The target is the citrate lyase acyl carrier protein from Sporomusaceae. The site combines its N-terminus with two helical stretches and their adjoining loops, and the binder is a 120-residue nanobody.

Target sequence: MVLQTTAQAGTLESSDVMITVSPLPAGSGVEMELTSVVMKQYGEQIRSLMLEMLQEAQLTDVKLLVNDRGALECTLRARLTTALRRSCDEA

Starting nanobody: QVQLQESGGGSVQAGGSLRLSCVASGSTISGLFTDWYRQAPGKQRELVAGISIAGNINYGDFVKGRFTISRDNAKNTVYLQMDSLKPEDTAVYYCAALSLSSEDGPRRYWGHGTQVTVSS

The two are predicted to dock like this:
């Protein structure tokens, strides 16, 4: 399974995260841009979580835009999962 | 834990047909993205065909209408009908599943593969 299209999940409201996933050409690997209201304190942890989730799914050649507004780990997981499902399951 | 078992591989003359089957256990295939991949010796594994959870189907460019993916939810099985086979289709064919549920998080599962050999 590969990403079929750009897809998005979440909002920019407090305690949420907006995640956008886009396919990249074969061999590109993962590209991530992370912005967070808690960047200094939790930025590395958020980045590691996103990469771990892509690794577990064995998804590569993905551009990932993460705009975090203080989401809990469970919210981060849920939004990435939904964005990936939407990207892989084009209508 | 999802387990996948392929069957239906074998040897066939060019122009012939084979039907591969992949039986899943441990989860219902209607809730999974399911795919066929193939890998020839010395080559990278490549996507042959996939069915999304919603039933959307995609094929690798090299397929050009020769292969058809389908699923039978009652038998928890995904099929790959391969017609007009060419020697370059010789490879090990793998069934794969991707779970994208919010409860379990994203995970990919693989079968053991079945050999397809096409003689000229």
């Amino acid at each position: 399974m590969v990403l079929q299209t750009t897809a998005q999940a979440g909002t920019l409201e407090s305690s949420d995260v907006m995640i956008t996933v886009s396919p990249l050409p074969a061999g590109s690997g993962v590209e991530m841009e992370l912005t967070s209201v808690v960047m200094k304190q939790y930025g590395e942890q958020i980045r590691s979580l996103m990469l771990e989730m892509l690794q577990e799914a064995q998804l590569t050649d993905v551009k990932l835009l993460v705009n975090d507004r203080g989401a809990l780990e469970c919210t981060l997981r849920a939004r990435l999962t939904t964005a990936l499902r939407r990207s892989c399951d084009e209508a | 834990q999802v387990q996948l078992q392929e069957s239906g591989g074998g040897s066939v003359q060019a122009g012939g047909s084979l039907r591969l089957s992949c039986v899943a256990s441990g989860s219902t295939i209607s809730g999974l993205f399911t795919d066929w991949y193939r890998q020839a010796p010395g080559k990278q594994r490549e996507l042959v065909a996939g069915i999304s959870i919603a039933g959307n189907i995609n094929y690798g460019d090299f397929v050009k209408g020769r292969f058809t993916i389908s699923r039978d939810n009652a038998k928890n099985t995904v099929y790959l009908q391969m017609d007009s086979l060419k020697p370059e289709d010789t490879a090990v064919y793998y069934c794969a599943a991707l779970s994208l549920s919010s409860e379990d998080g994203p995970r990919r599962y693989w079968g053991h593969g079945t050999q397809v050999t096409v003689s000229s």

All structures and effects on binding described here are computed predictions, with no laboratory measurement behind them. Numbering runs sequentially along each chain and follows no antibody scheme. Each variant is built on the best design so far, called the template, and residues belong to the binder unless assigned to the target.

The first variant pairs two CDR2 replacements, Ile53 to Leu and Ala54 to Ser. Ile53 only grazes target Asp89, while Ala54 hydrogen bonds to it through the backbone. Predicted binding shows a gain over the starting design. Leu53 rests against target Arg85 and makes a backbone hydrogen bond to target Asp89. Ser54 adds a side-chain bond to that aspartate, although Asn56 loses its own. Either replacement could be responsible, and both enter the template.

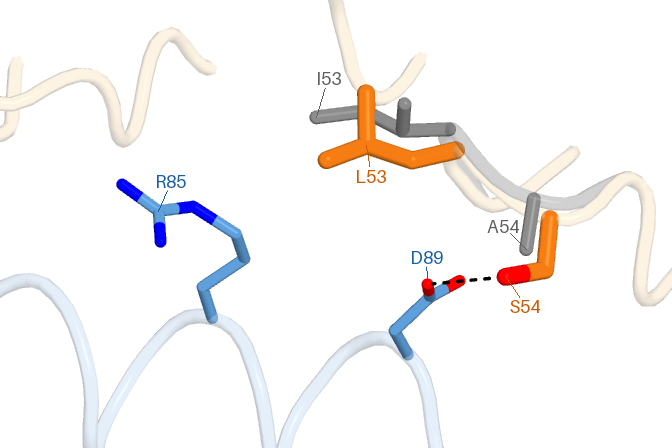
Ile53 to Leu and Ala54 to Ser beside target Arg85 and Asp89, with old side chains gray, new ones orange and target residues blue. These views use one predicted model apiece and draw its polar contacts as dashes; the discussion ignores those that don't recur across predictions.

Ile51 to Leu changes a CDR2 residue that just brushes target Met1. The binding outlook is likely neutral, so the template keeps Ile51. Leucine makes the same faint contact, which suggests the interface hardly distinguishes the two isomers.

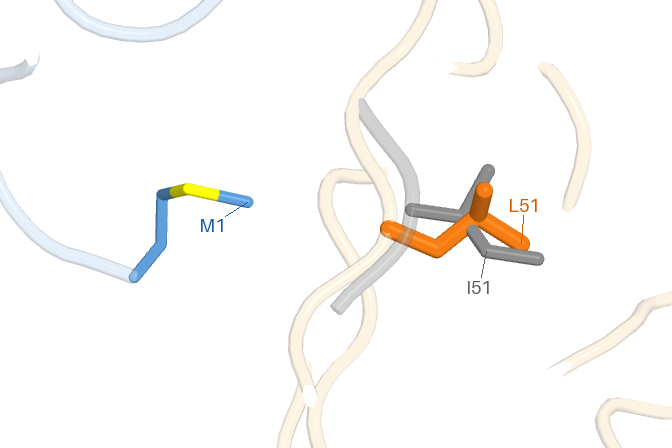
Ile51 to Leu, with target Met1.

Phe33 to Tyr adds a hydroxyl to a CDR1 ring nestled among target Met1, Arg85, Cys88 and Asp89. This variant is predicted to lose a great deal of affinity. Tyrosine hydrogen bonds to target Asp89 but gives up the packing against target Arg85, and Leu100 loses contact with target Cys88. Accommodating the hydroxyl probably disturbs a close fit.

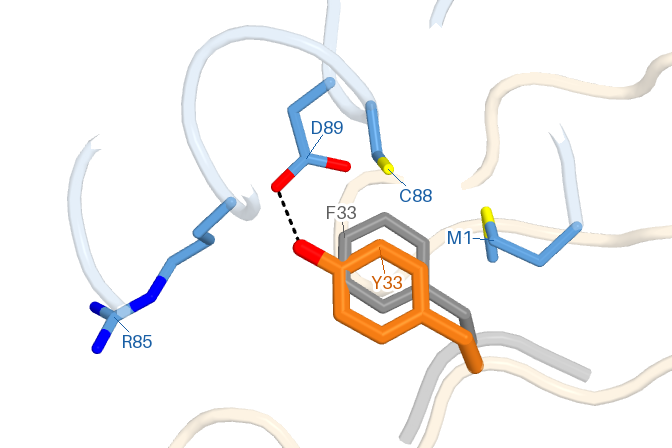
Phe33 to Tyr, with target Met1, Arg85, Cys88 and Asp89.

Phe33 to Ser takes the ring out of that same cluster. Against the target, the model registers a severe regression from the template. Serine retains only a glancing contact with target Met1, and Leu100 comes away from target Leu84 and Cys88. The ring apparently both fills space and supports the neighbouring CDR3 packing.

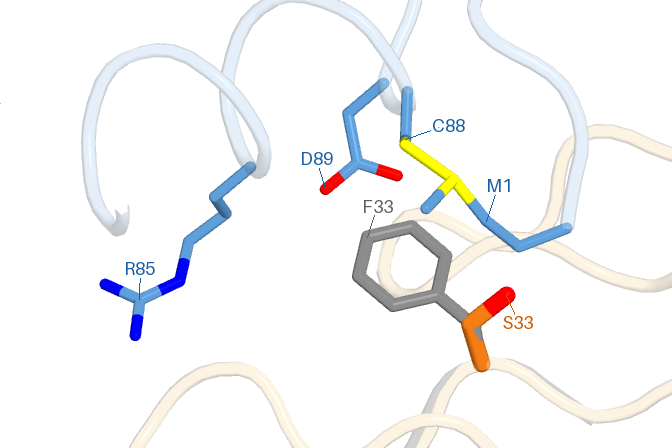
Phe33 to Ser, with target Met1, Arg85, Cys88 and Asp89.

In CDR3, Leu98 to Tyr replaces a side chain lying against target Met1 and Ala57. Computed binding is far down versus the template. No reliable pose emerges, so the new contacts are unknown, but a rigid phenol may be too large and polar for the space leucine occupies.

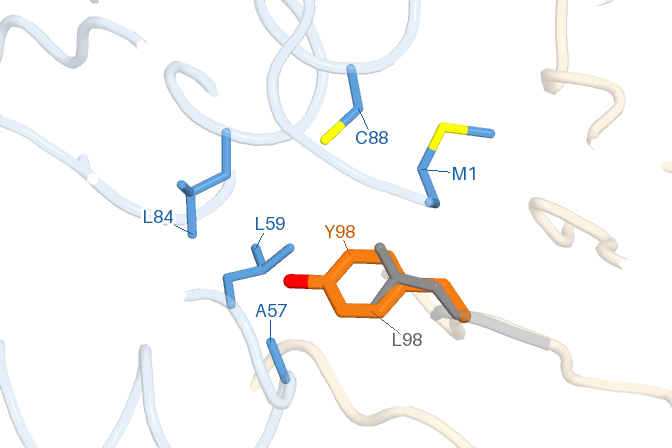
Leu98 to Tyr laid onto the template's pose, with target Met1, Ala57, Leu59, Leu84 and Cys88.

Asp35 to Val alters a CDR1 residue that touches target Met1 and hydrogen bonds to its backbone. When binding is modelled, the result is a large loss. Valine finds no stable contact, and Leu98 also loses target Met1. A hydrocarbon side chain cannot replace the hydrogen bond, which plausibly holds the target's N-terminus in position.

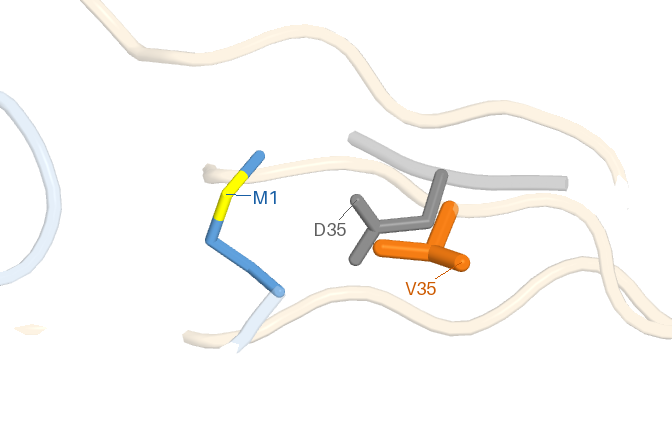
Asp35 to Val, with target Met1.

The next variant combines Phe33 to Leu with Arg108 to Ser. Phe33 sits in the cluster already described. Arg108, in CDR3, hydrogen bonds to the backbones of target Met1 and Ala57, pairs backbone to backbone with target Glu56, and leans on target Ala57 and Gln58. The predicted outlook for binding is strongly negative.

Leu33 keeps only target Cys88, while Ser108 trades the bonds to target Met1 and Ala57 for one to target Gln58. Tyr37 gains packing against target Met1, but Asp35 and Leu100 lose their hydrogen bonds, and Leu100 leaves target Cys88. Both replacements shed contacts, so the cost cannot be assigned to either alone.

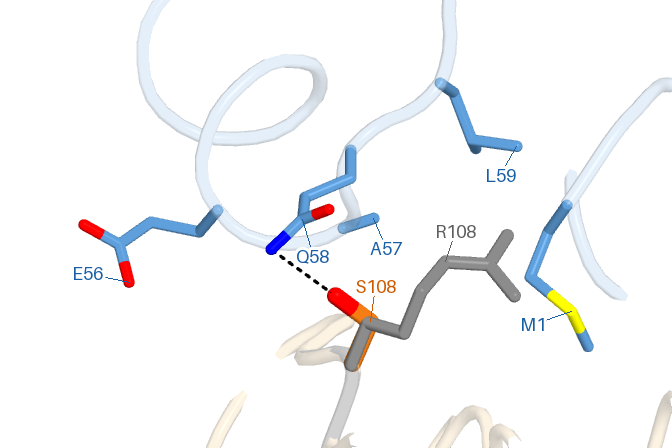
Arg108 to Ser, with target Met1, Glu56, Ala57, Gln58 and Leu59.

Leu100 to Thr changes the CDR3 residue that covers target Leu84, Arg85 and Cys88 and bonds to that arginine through its own backbone. The variant is expected to lose affinity heavily. The model cannot place it with confidence. Threonine, being shorter and more polar, probably fails to cover this face of the helix.

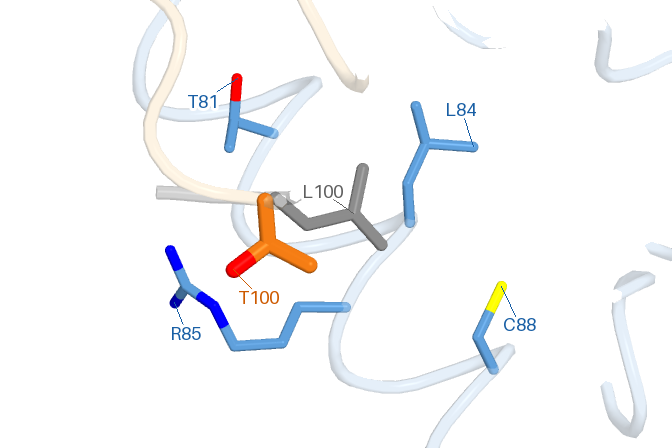
Leu100 to Thr laid onto the template's pose, with target Thr81, Leu84, Arg85 and Cys88.

Ser52 to Met replaces a CDR2 residue that sits against target Asp89 and hydrogen bonds to it. The prediction is a major step back from the template. There is no dependable pose to inspect, though the missing hydroxyl and the extra length are both reasonable suspects.

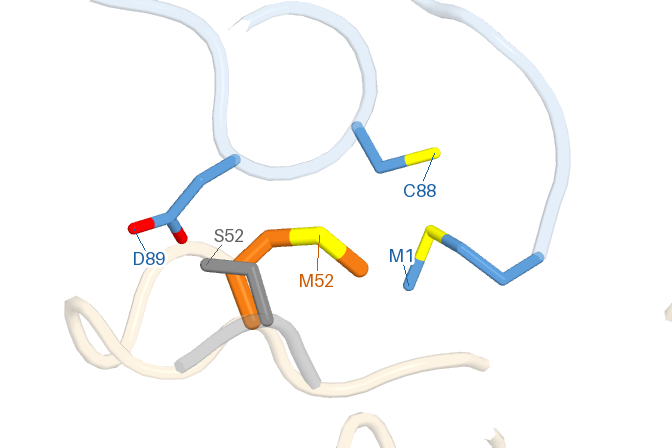
Ser52 to Met laid onto the template's pose, with target Met1, Cys88 and Asp89.

Ser54 to Gly trims a residue that bonds to target Asp89 through both backbone and side chain. Modelled binding is down versus the template. Only the backbone bond survives. This suggests that the serine hydroxyl contributes, although glycine may also loosen the loop.

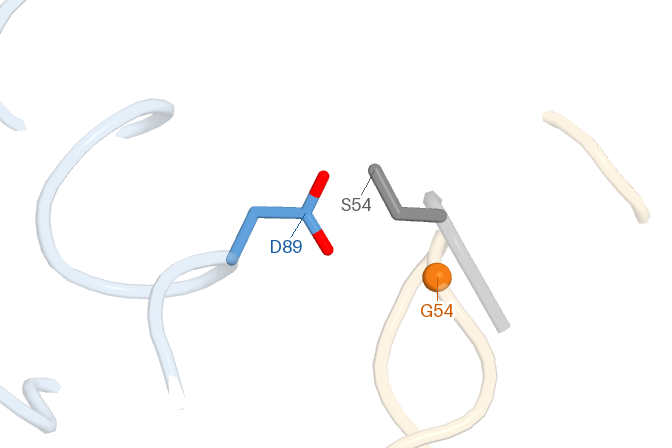
Ser54 to Gly, with target Asp89.

Ser52 to Leu puts a branched hydrocarbon in place of the other serine bonded to target Asp89. The binding calculation returns a large loss relative to the template. As with methionine, the pose is uncertain. Together the two replacements suggest that this position needs a small hydrogen bond donor beside the carboxylate.

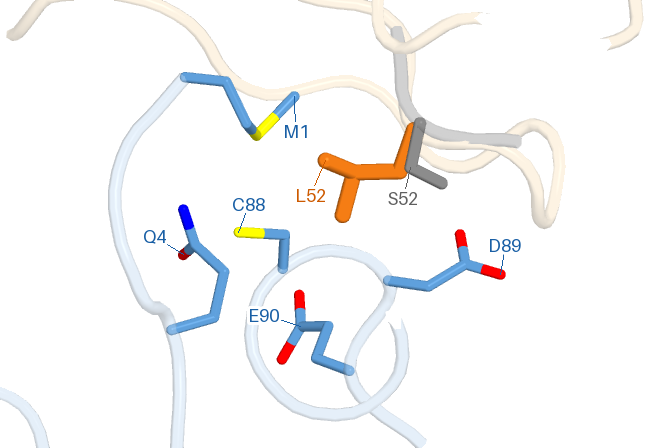
Ser52 to Leu laid onto the template's pose, with target Met1, Gln4, Cys88, Asp89 and Glu90.

Pro106 to Ala changes a CDR3 residue resting on target Met53 and Ala57. The computed binding outlook is positive, and Ala106 joins the template. Alanine only skims target Met53, Glu56, Ala57 and Thr81, while the binder's Asn56 picks up contact with target Ala91. These contacts do not readily explain the gain. Possibly the loop settles better without proline's backbone constraint.

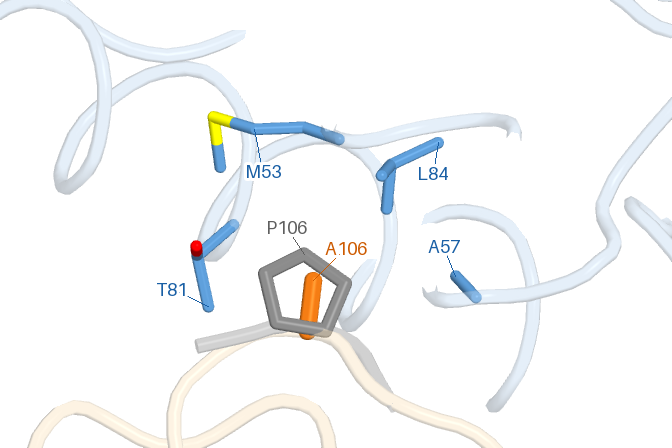
Pro106 to Ala, with target Met53, Ala57, Thr81 and Leu84.

Ser101 to Gln lengthens a CDR3 residue in light contact with target Thr81 and Arg85. The variant is predicted to give up much of the template's affinity. No trustworthy pose is available to show why. A small residue may matter here for clearance or loop shape.

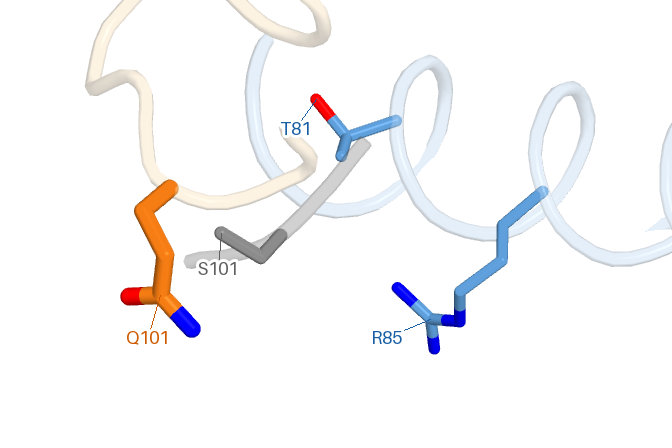
Ser101 to Gln laid onto the template's pose, with target Thr81 and Arg85.

Asn58 to Arg changes a CDR2 residue that scarcely reaches target Met1. Against the target, this is a predicted improvement, and Arg58 is carried forward. Arginine lies against target Met1 and Gln4, so its longer reach probably extends the interface around the N-terminus.

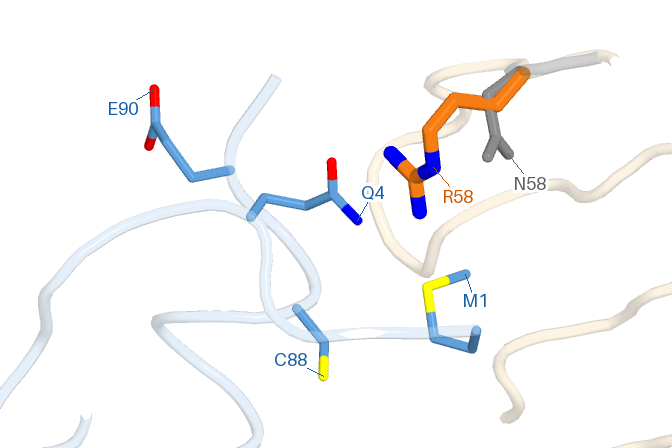
Asn58 to Arg, with target Met1, Gln4, Cys88 and Glu90.

Phe33 to Leu and Leu100 to Val together shrink two residues that share target Arg85 and Cys88 as partners. Predicted binding is sharply down versus the template. The model settles on no clear pose. Neither replacement is tested alone, but the result fits the idea that these side chains form a joint hydrophobic patch that needs its full volume.

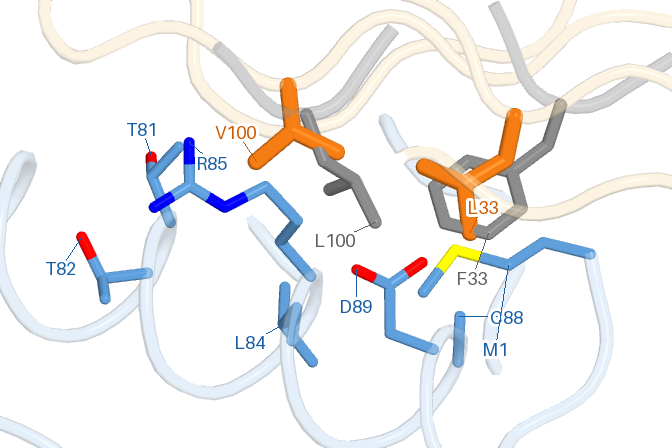
Phe33 to Leu and Leu100 to Val, with target Met1, Thr81, Thr82, Leu84, Arg85, Cys88 and Asp89.

Phe33 to Tyr comes up again, now on the template carrying Ala106 and Arg58, where the ring still meets target Met1, Arg85, Cys88 and Asp89. Modelling its binding gives a large loss. This time tyrosine bonds to the backbone of target Arg85, but again stops packing against that residue. Packing is also lost between Leu100 and target Cys88, Ser52 and target Asp89, and Asn56 and target Ala91. The added bond seems a poor trade for the disturbed fit.

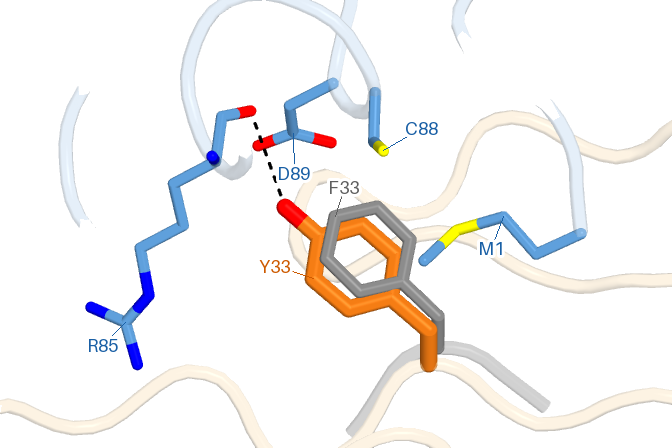
Phe33 to Tyr, with target Met1, Arg85, Cys88 and Asp89.

Arg108 to His replaces the side chain that reaches the backbones of target Met1 and Ala57. The variant is expected to lose affinity. Like serine earlier, histidine drops those bonds and forms one to target Gln58. Arg107 also loses its salt bridge to target Glu56, and Leu100 its contact with target Cys88. Histidine is probably too short to bridge the site as arginine does.

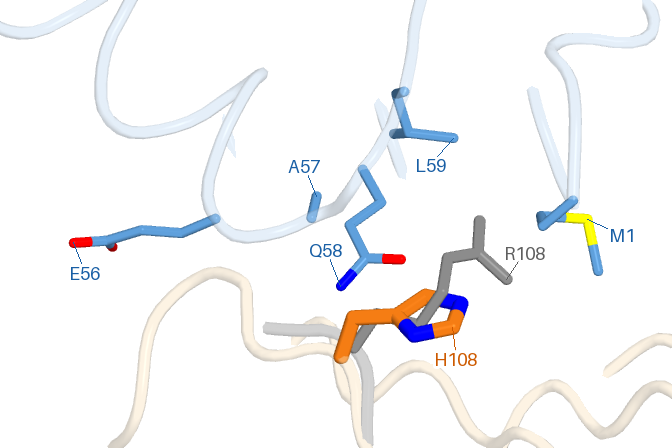
Arg108 to His, with target Met1, Glu56, Ala57, Gln58 and Leu59.

Ile51 to Val comes with Ser101 to Lys. The isoleucine grazes target Met1, and the serine grazes target Thr81 and Arg85. The binding outlook is likely negative. Both new residues keep the same faint contacts, which leaves the loss unexplained. A preference for a small residue at 101 would fit the glutamine result, but valine may contribute too.

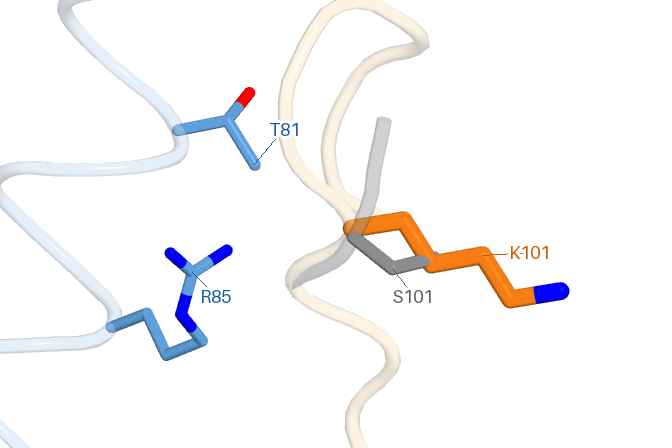
Ser101 to Lys, with target Thr81 and Arg85.

Ser54 to His puts an imidazole in place of a hydroxyl bonded to target Asp89. The model reports a steep regression from the template. Histidine keeps the backbone and side-chain bonds and even adds packing against the aspartate, while Asn56 loses target Ala91. The contacts hardly account for so large a drop, though the ring may be awkward to fit into this turn.

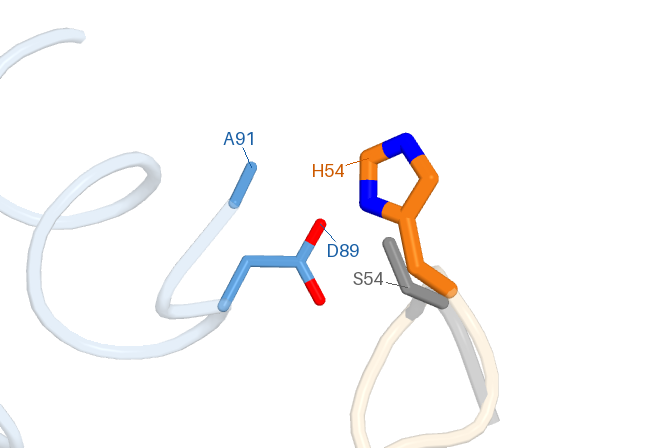
Ser54 to His, with target Asp89 and Ala91.

The best design overall carries Ile53 to Leu, Ala54 to Ser, Asn58 to Arg and Pro106 to Ala. It is predicted to bind far better than the starting nanobody, and its interface is modelled with confidence.

Final sequence: QVQLQESGGGSVQAGGSLRLSCVASGSTISGLFTDWYRQAPGKQRELVAGISLSGNIRYGDFVKGRFTISRDNAKNTVYLQMDSLKPEDTAVYYCAALSLSSEDGARRYWGHGTQVTVSS

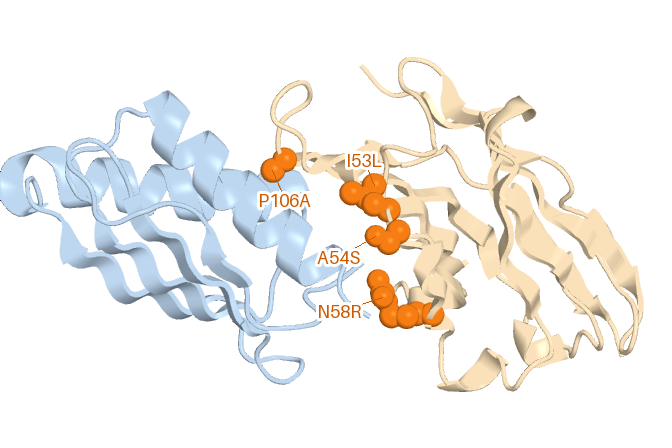
The final complex, with the target pale blue, the binder pale orange and the side chains that differ from the start as orange spheres.

For this target, the predictions favor a closely fitted hydrophobic centre: Phe33 and Leu100 against the target helix bearing Arg85 and Cys88, and Leu98 against target Met1, Ala57 and Leu59. Beside it, target Asp89 is best served by small hydroxyl side chains at binder positions 52 and 54, with Leu53 lying against target Arg85.

They also favor polar groups that hold the backbone of target Met1, supplied by Asp35, Tyr37 and Arg108, with the long Arg58 packing alongside. Arg107 pairs with target Glu56 and Trp110 bonds to target Gln58, although these two, like Tyr37, are never varied. At position 106, alanine is preferred to proline despite its lighter contact.

The predictions argue against shrinking the central hydrophobic residues or swapping in tyrosine at 33 or 98, against hydrophobic replacements at 35 or 52, against bulk at 54 and probably 101, and against shortening Arg108. A new hydrogen bond is not expected to help here when it costs the surrounding packing.